The target is a DNA-packaging protein from Eubacteriales, or possibly one domain of it.

Target sequence: MLEKIKLSMRITHNKLDYDISANIDACLCDLTRVGVVTAEKENDPLIIKSAELYCKWQYNYDGGAERYERAYVALRDSLSLCGDYNAK

Starting antibody Fv, numbered sequentially along each chain: VH: QVQLVQSGAEVKKPGSSVKVSCKASGGTLNIYKIGWVRQAPGQGLEWVGSVFPLRGSTNYARKFQGRVTITADKSSNIAYMELTSLRFEDTAVYYCARQEYHKPGPGQGVRDQGLGVWGQGTTVTVSS VL: QSALTQPPSASGSPGQSVTISCTGTYNDGGDLDYVSWYQQHAGKVPKLMIFEVSKRPSGVPDRFSGSKSGNTASLTVSGLQAEDEADYYCSSIDLKDKAVVFGGGTKLTVL

In silico complex, binder last:
């Protein structure tokens, strides 16, 4: 997951790996908080997309933080209502 | 308030193993990175490794790779550190600690705040 | 491998300021954005005093301050008090190994 997020943000060095990993962890915590099942789904395209949007939001990627926040929240809330991704 | 309570002191022989427990009360461990730090008598602090229970991911200090296993049981709110092939130099107090996080400002993401909550320590003595 | 070097001891009189240094031996140590400082009284558990170079957790008095310049981070204790007598450890992150690194510790004596 880390390498895919770095690629989407055009990061080719390792200086941010610790920080990006913390934000991936924070994303997975937020998904879990709203009832999205993340266990054994770290390779799932929509879980990866959620982490990508979360990180782009948090780091204000290309000045687009507000757009990425809206996209993240919409995807998160959609997944929380989807039977393939929720606990109930 | 979160408190970390560790298992009691242990006396072990060289070549044996020890498993120290760290239980949280008043809060969860599951969404926090849990670190293990040791301190030999009269010596400084030495980081052993960490686990993030939600993902099951671990990081170990290079010195301990191959001898340490750090785990967490999310249902019981307990983290564990197991150290194998014990030597006399492994005699130390072993602390668990919860890593804190903060958000420093817009565009900077979530960042590490260091080890903010510490267990009382577990004395491990390796003697023949 | 990253290493953090601290002086083994420091001292000051009550009311004075004392500065403790923490110097990295690699560029990762020189990029001290992750520097934290811990206070440990004899027989007690460590306490986080400073994180992210200069930030204080809630409840830590502002007479404890942190800074960095180049490959050296510094903890300054101003208005030195008897209860400040303790061991002080810096820590940072080895970004290559994603591991925490502690300095060797500094024993602060209040004269």
């Amino acid at each position: 997951m880390l390498e895919k997020i770095k690629l989407s943000m055009r990061i080719t060095h390792n200086k941010l790996d610790y920080d990006i990993s913390a934000n991936i962890d924070a994303c997975l915590c937020d998904l879990t908080r709203v009832g999205v099942v993340t266990a054994e789904k770290e390779n799932d395209p929509l879980i990866i997309k959620s982490a990508e949007l979360y990180c782009k939001w948090q780091y204000n990627y290309d000045g687009g933080a507000e757009r990425y926040e809206r996209a993240y929240v919409a995807l998160r809330d959609s997944l929380s209502l989807c039977g393939d991704y929720n606990a109930k | 308030q979160v408190q970390l309570v560790q298992s009691g002191a242990e006396v072990k022989k060289p070549g044996s193993s020890v498993k120290v427990s760290c239980k949280a009360s008043g809060g969860t461990l599951n969404i926090y990175k849990i670190g293990w730090v040791r301190q030999a008598p009269g010596q400084g602090l030495e980081w052993v490794g960490s686990v993030f229970p939600l993902r099951g991911s671990t990081n170990y200090a290079r010195k301990f790779q191959g001898r340490v296993t750090i785990t967490a049981d999310k249902s019981s709110n307990i983290a564990y550190m197991e150290l194998t092939s014990l030597r006399f130099e492994d005699t130390a107090v072993y602390y668990c600690a919860r890593q804190e996080y903060h958000k420093p400002g817009p565009g900077q993401g979530v960042r590490d705040q260091g080890l903010g909550v510490w267990g009382q320590g577990t004395t491990v003595t390796v003697s023949s | 491998q990253s290493a953090l070097t601290q002086p083994p001891s420091a001292s000051g009189s009550p009311g004075q300021s004392v500065t403790i240094s923490c110097t990295g031996t690699y560029n990762d140590g020189g990029d001290l954005d992750y520097v934290s400082w811990y206070q440990q009284h004899a027989g007690k558990v460590p306490k986080l005093m400073i994180f992210e170079v200069s930030k204080r957790p809630s409840g830590v008095p502002d007479r404890f301050s942190g800074s960095k310049s180049g490959n050296t981070a510094s903890l300054t204790v101003s208005g030195l008090q008897a209860e400040d007598e303790a061991d002080y450890y810096c820590s940072s992150i080895d970004l290559k190994d994603k591991a925490v690194v502690f300095g060797g510790g500094t024993k602060l004596t209040v004269l």

Nothing here is measured; every structure and every effect on binding is predicted.

Round 1. Heavy-chain I31, in CDR-H1, rests against target C29. How is binding affected by I to F at position 31?

Result: Positively, by a large predicted margin. F31 reaches target T32 and R33 as well as C29, so the broader ring probably covers more of this helix. This becomes the working design.

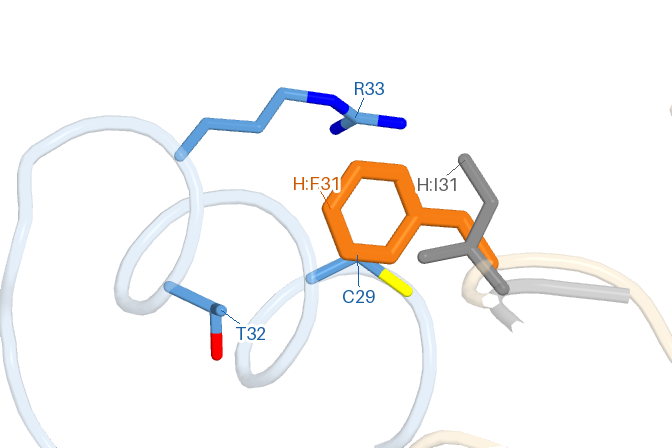
Heavy-chain I to F at position 31 beside target C29, T32 and R33, with the old side chain gray, the new one orange and target residues blue. Here and below, any dashes link polar atoms that lie close in one sampled model; the text follows the consensus of the predictions, so the two can differ.

Round 2. Heavy-chain L54, in CDR-H2, nestles against target L28, C29 and T32, while Q108, in CDR-H3, grazes Q58 and Y59. Do L to D at position 54 and Q to R at position 108 compromise binding?

Result: Yes, severely, in the prediction, and both are dropped. No reliable pose emerges, so new contacts cannot be described. A charge on a largely nonpolar patch is a plausible cause, though either replacement could be responsible.

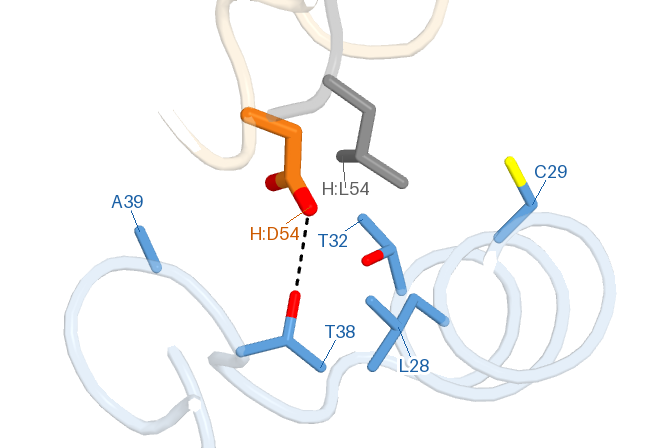
Heavy-chain L to D at position 54, with target L28, C29, T32, T38 and A39.

Round 3. The backbone of heavy-chain V110 hydrogen-bonds to target N23. Is V to R at position 110 worth pursuing?

Result: No, it is predicted to bind worse, so valine stays. R110 keeps that bond, adds one to the backbone of target A22 and touches A26. However, heavy-chain G109 loses its backbone bond to target Q58, and F31 loses target R33. Accommodating the longer side chain may disturb the loop.

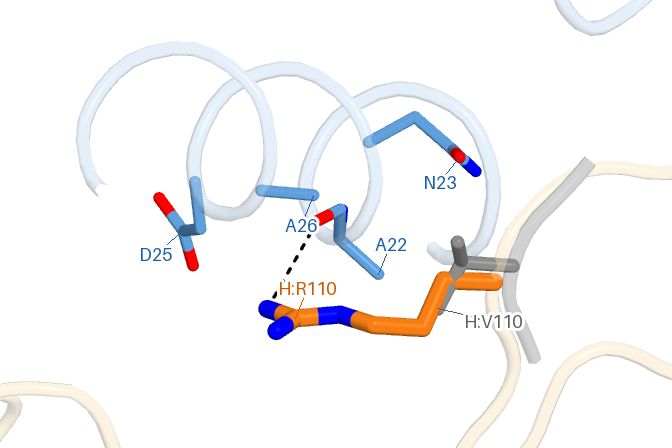
Heavy-chain V to R at position 110, with target A22, N23, D25 and A26.

Round 4. Heavy-chain R111 forms a salt bridge with target D19. Light-chain Y34 hydrogen-bonds to the same aspartate and leans on target Y18. Is a variant with R to P at position 111 and Y to K at position 34 worth synthesizing for tighter predicted binding?

Result: No, it is expected to bind far worse. P111 has no lasting contact, and heavy-chain F31 loses target R33. K34 touches Y18 and forms its own salt bridge with D19, which apparently cannot make up for the original pair.

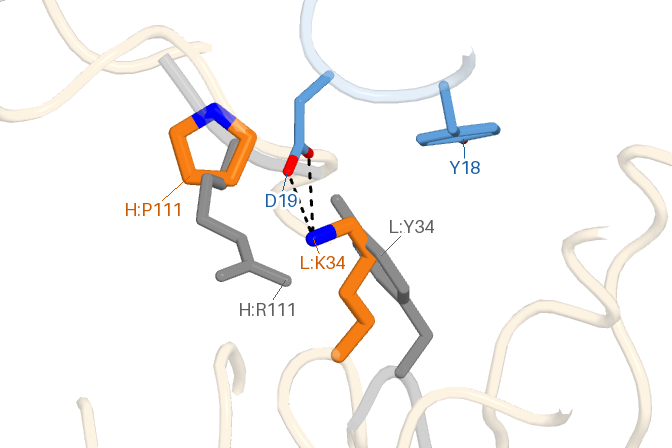
Light-chain Y to K at position 34 and heavy-chain R to P at position 111, with target Y18 and D19.

Round 5. Heavy-chain F31 covers target C29, T32 and R33, and R111 pairs with D19. Do F to L at position 31 and R to Y at position 111 push predicted affinity up or down?

Result: Sharply down, as modelled, so neither is kept. L31 misses R33, and Y111 finds no steady partner. Gains elsewhere, including a salt bridge from heavy-chain K33 to target D25, seem too small to offset losing the ring and the D19 pairing.

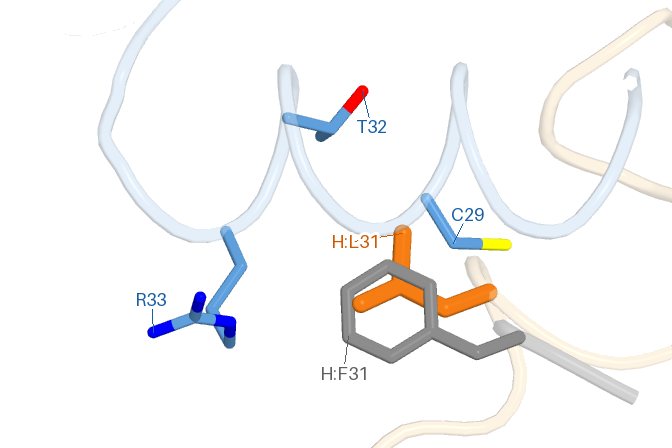
Heavy-chain F to L at position 31, with target C29, T32 and R33.

Round 6. Heavy-chain R55 forms salt bridges with target D25 and E42 and lies against L28. True or false: with R to H at position 55, the antibody is expected to bind less well than the working design?

Result: True, by prediction, so R55 stays. H55 makes only a hydrogen bond to D25. Shorter and mostly uncharged, histidine presumably cannot serve both acids.

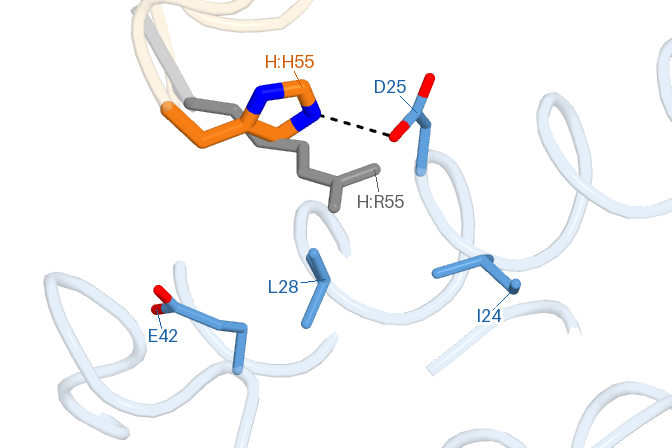
Heavy-chain R to H at position 55, with target I24, D25, L28 and E42.

Round 7. In CDR-H3, heavy-chain Q99 brushes target Y18, and Y101 brushes A22. How is binding affected by Q to N at position 99 and Y to R at position 101?

Result: Predicted binding improves, and both join the working design. N99 holds no steady contact, R101 skims target A22, D25, A26 and C29, and heavy-chain K33 gains a hydrogen bond to target Y18. That bond, or positive charge near D25, may help, but neither replacement can be credited alone.

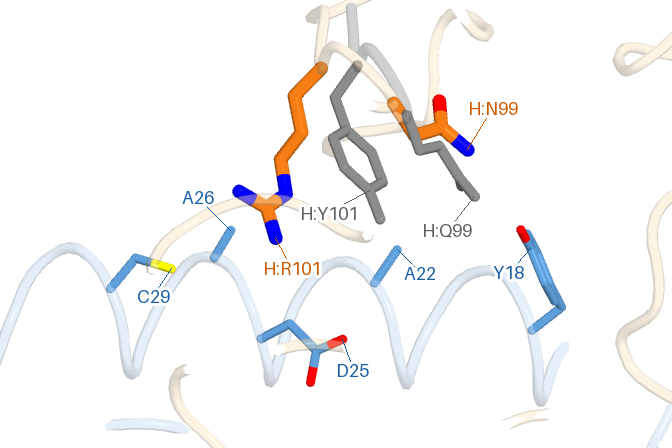
Heavy-chain Y to R at position 101 and Q to N at position 99, with target Y18, A22, D25, A26 and C29.

Round 8. Light-chain Y34 engages target Y18 and D19, and light-chain K98, in CDR-L3, also lies against Y18. Do Y to R at position 34 and K to F at position 98 compromise binding?

Result: Yes, the predicted loss is large, and both are discarded. The antibody adopts a different pose, with R34 just reaching target Y59 and F98 against H13 and L16. Both positions leave Y18, which likely costs an anchor.

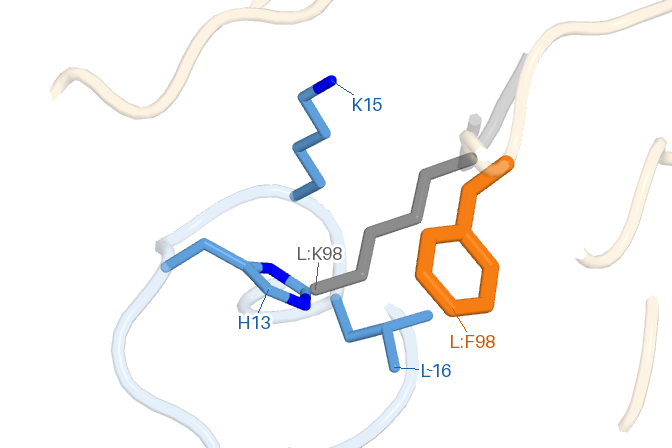
Light-chain K to F at position 98, with target H13, K15 and L16 and the old binder laid onto the new pose.

Round 9. Heavy-chain G107 lightly touches target Q58, Y59 and N60, while V110 bonds to N23 through its backbone and contacts A26. Are G to Y at position 107 and V to I at position 110 worth pursuing?

Result: No, computed binding is much weaker. Y107 meets target W57. I110 bonds backbone to backbone with A22 and contacts D25, A26 and C29. The N23 bond goes, as does that from heavy-chain K33 to target Y18, suggesting that added bulk displaces the loop.

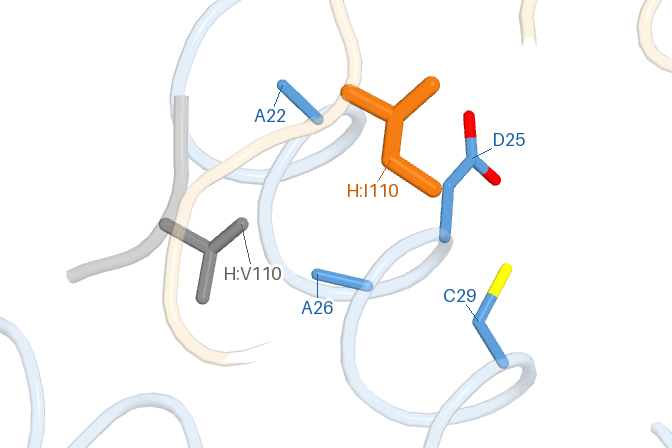
Heavy-chain V to I at position 110, with target A22, D25, A26 and C29 and the old binder laid onto the new pose.

Round 10. Heavy-chain F52 sits against target D25 and C29, and light-chain D28 grazes target K15. Is a variant with F to Y at position 52 and D to K at position 28 worth synthesizing?

Result: No, it is expected to bind far worse. Y52 stays against D25 and hydrogen-bonds to its backbone but loses C29. K28 has no stable contact, and heavy-chain K33 lets go of target Y18. The hydroxyl may shift the ring, or the new lysine may repel K15.

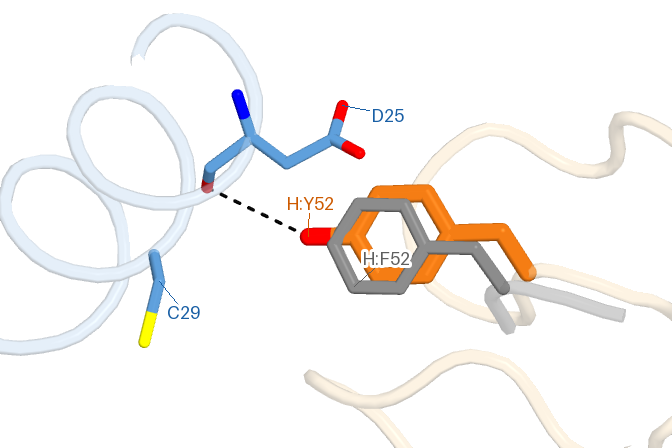
Heavy-chain F to Y at position 52, with target D25 and C29.

Round 11. Heavy-chain R111 and light-chain Y34 both hold target D19, with Y34 also touching Y18. Do R to V at position 111 and Y to N at position 34 move computed affinity up or down?

Result: Far down, the prediction says, so both are rejected. Neither shorter side chain keeps a steady contact, and the backbone bond to target Q58 passes from heavy-chain G109 to Q108. Leaving D19 without these partners is the likely cost.

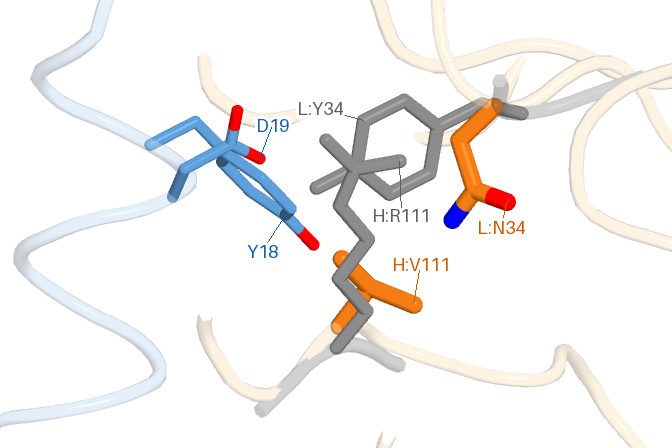
Light-chain Y to N at position 34 and heavy-chain R to V at position 111, with target Y18 and D19.

Round 12. Light-chain K98 lies against target Y18. True or false: with only K to F at position 98, the antibody is expected to bind less well than the working design?

Result: True, with a steep predicted drop, so it is not kept. The pose changes again, placing F98 against target H13 and L16. This replacement alone can therefore unseat the antibody, though the contacts do not show why.

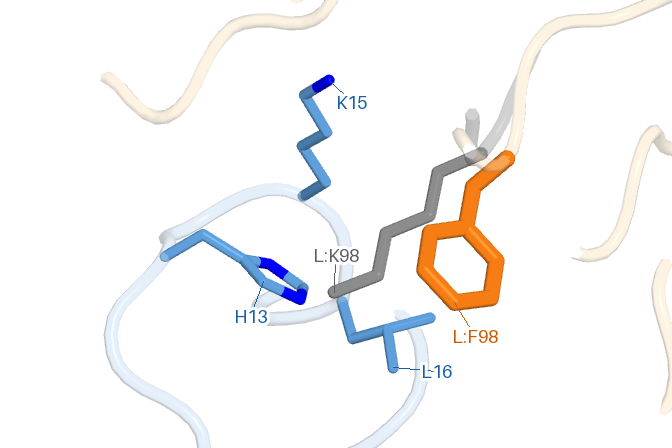
Light-chain K to F at position 98, with target H13, K15 and L16 and the old binder laid onto the new pose.

Round 13. Heavy-chain F31 now contacts target C29 and T32, and light-chain I93 contacts Y18. How is binding affected by F to I at position 31 and I to T at position 93?

Result: Very negatively, as computed, and both are set aside. The smaller residues keep those partners, but the pose shifts. Despite some new contacts, heavy-chain K33 loses its bond to target Y18, and heavy-chain K103 and G109 lose theirs to Q58. Round 1 suggests that removing the ring contributes.

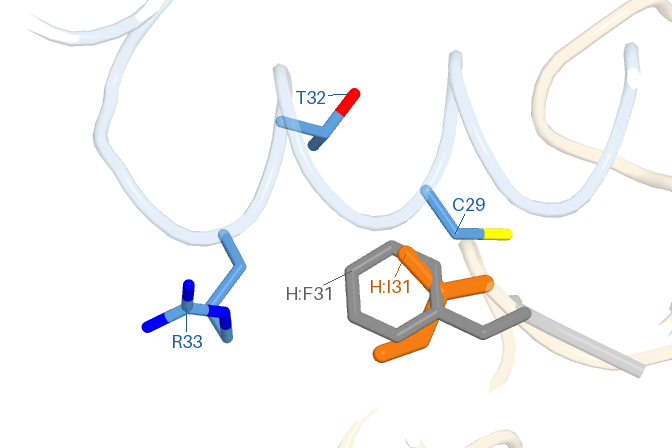
Heavy-chain F to I at position 31, with target C29, T32 and R33.

Round 14. Heavy-chain G109 hydrogen-bonds backbone to backbone with target Q58. Does G to V at position 109 compromise binding?

Result: Yes, modelled binding falls greatly, so glycine stays. V109 touches target Y59 but lacks the Q58 bond. Branched valine probably cannot adopt the backbone shape that glycine allows.

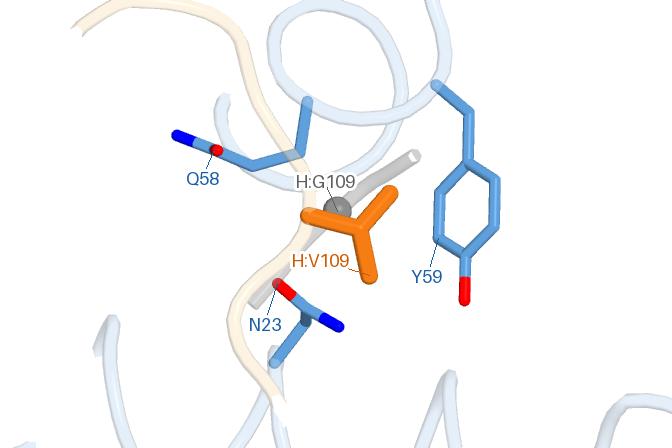
Heavy-chain G to V at position 109, with target N23, Q58 and Y59.

Round 15. Heavy-chain N99 has no lasting target contact, and light-chain K98 touches target Y18. Are N to M at position 99 and K to W at position 98 worth pursuing?

Result: Yes, the variant is predicted to bind better and becomes the working design. M99 still has no steady contact, while W98 spreads across target D17, Y18 and S21. That coverage may explain the gain, although M99 could help indirectly. Given round 12, an aromatic ring alone is not enough.

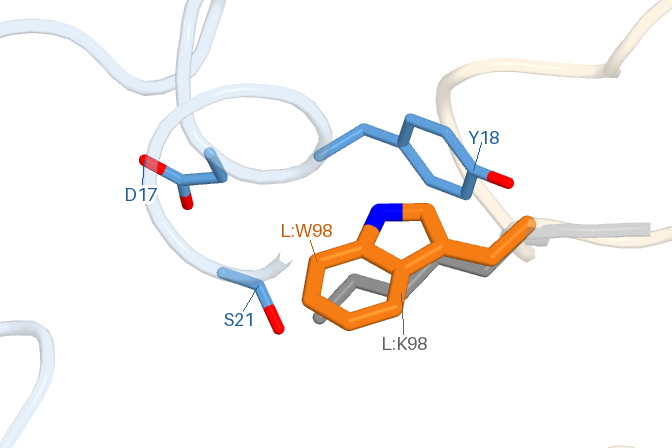
Light-chain K to W at position 98, with target D17, Y18 and S21.

The best design overall carries heavy-chain F31, M99 and R101 and light-chain W98. It is predicted to bind far better than the start, with a confidently modelled interface.

Final sequence: VH: QVQLVQSGAEVKKPGSSVKVSCKASGGTLNFYKIGWVRQAPGQGLEWVGSVFPLRGSTNYARKFQGRVTITADKSSNIAYMELTSLRFEDTAVYYCARMERHKPGPGQGVRDQGLGVWGQGTTVTVSS VL: QSALTQPPSASGSPGQSVTISCTGTYNDGGDLDYVSWYQQHAGKVPKLMIFEVSKRPSGVPDRFSGSKSGNTASLTVSGLQAEDEADYYCSSIDLKDWAVVFGGGTKLTVL

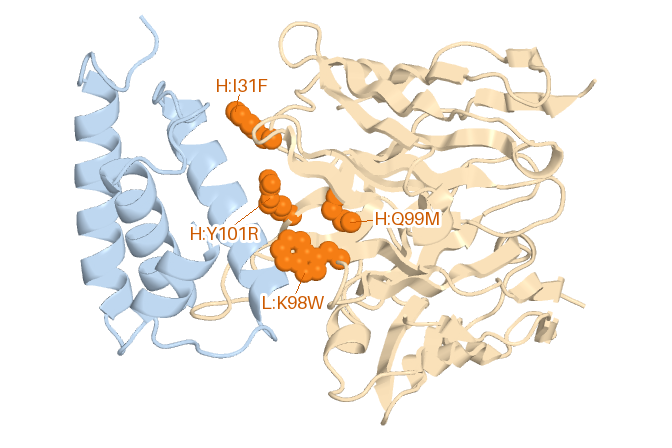
The final complex, with the target pale blue, the binder pale orange and side chains that differ from the start as orange spheres.

What does this target want? The predictions favor nonpolar cover over its L28, C29 and T32, supplied by heavy-chain F31, F52 and L54. They favor arginines facing its acids: heavy-chain R55 for D25 and E42, and R111 for D19. Target Y18 is best surrounded by light-chain Y34, I93, L95 and W98, with hydrogen bonds from heavy-chain K33 and D112. Heavy-chain G109 and V110 seem to need small side chains to keep their backbone bonds to target Q58 and N23, with heavy-chain K103 also holding Q58.

The predictions disfavor bulk at heavy-chain 109, histidine at 55, arginine at 110 and phenylalanine at light-chain 98. Less certainly, since these came in pairs, they argue against an acid at heavy-chain 54 and against replacing either partner of target D19. New contacts seldom compensate when established ones are lost.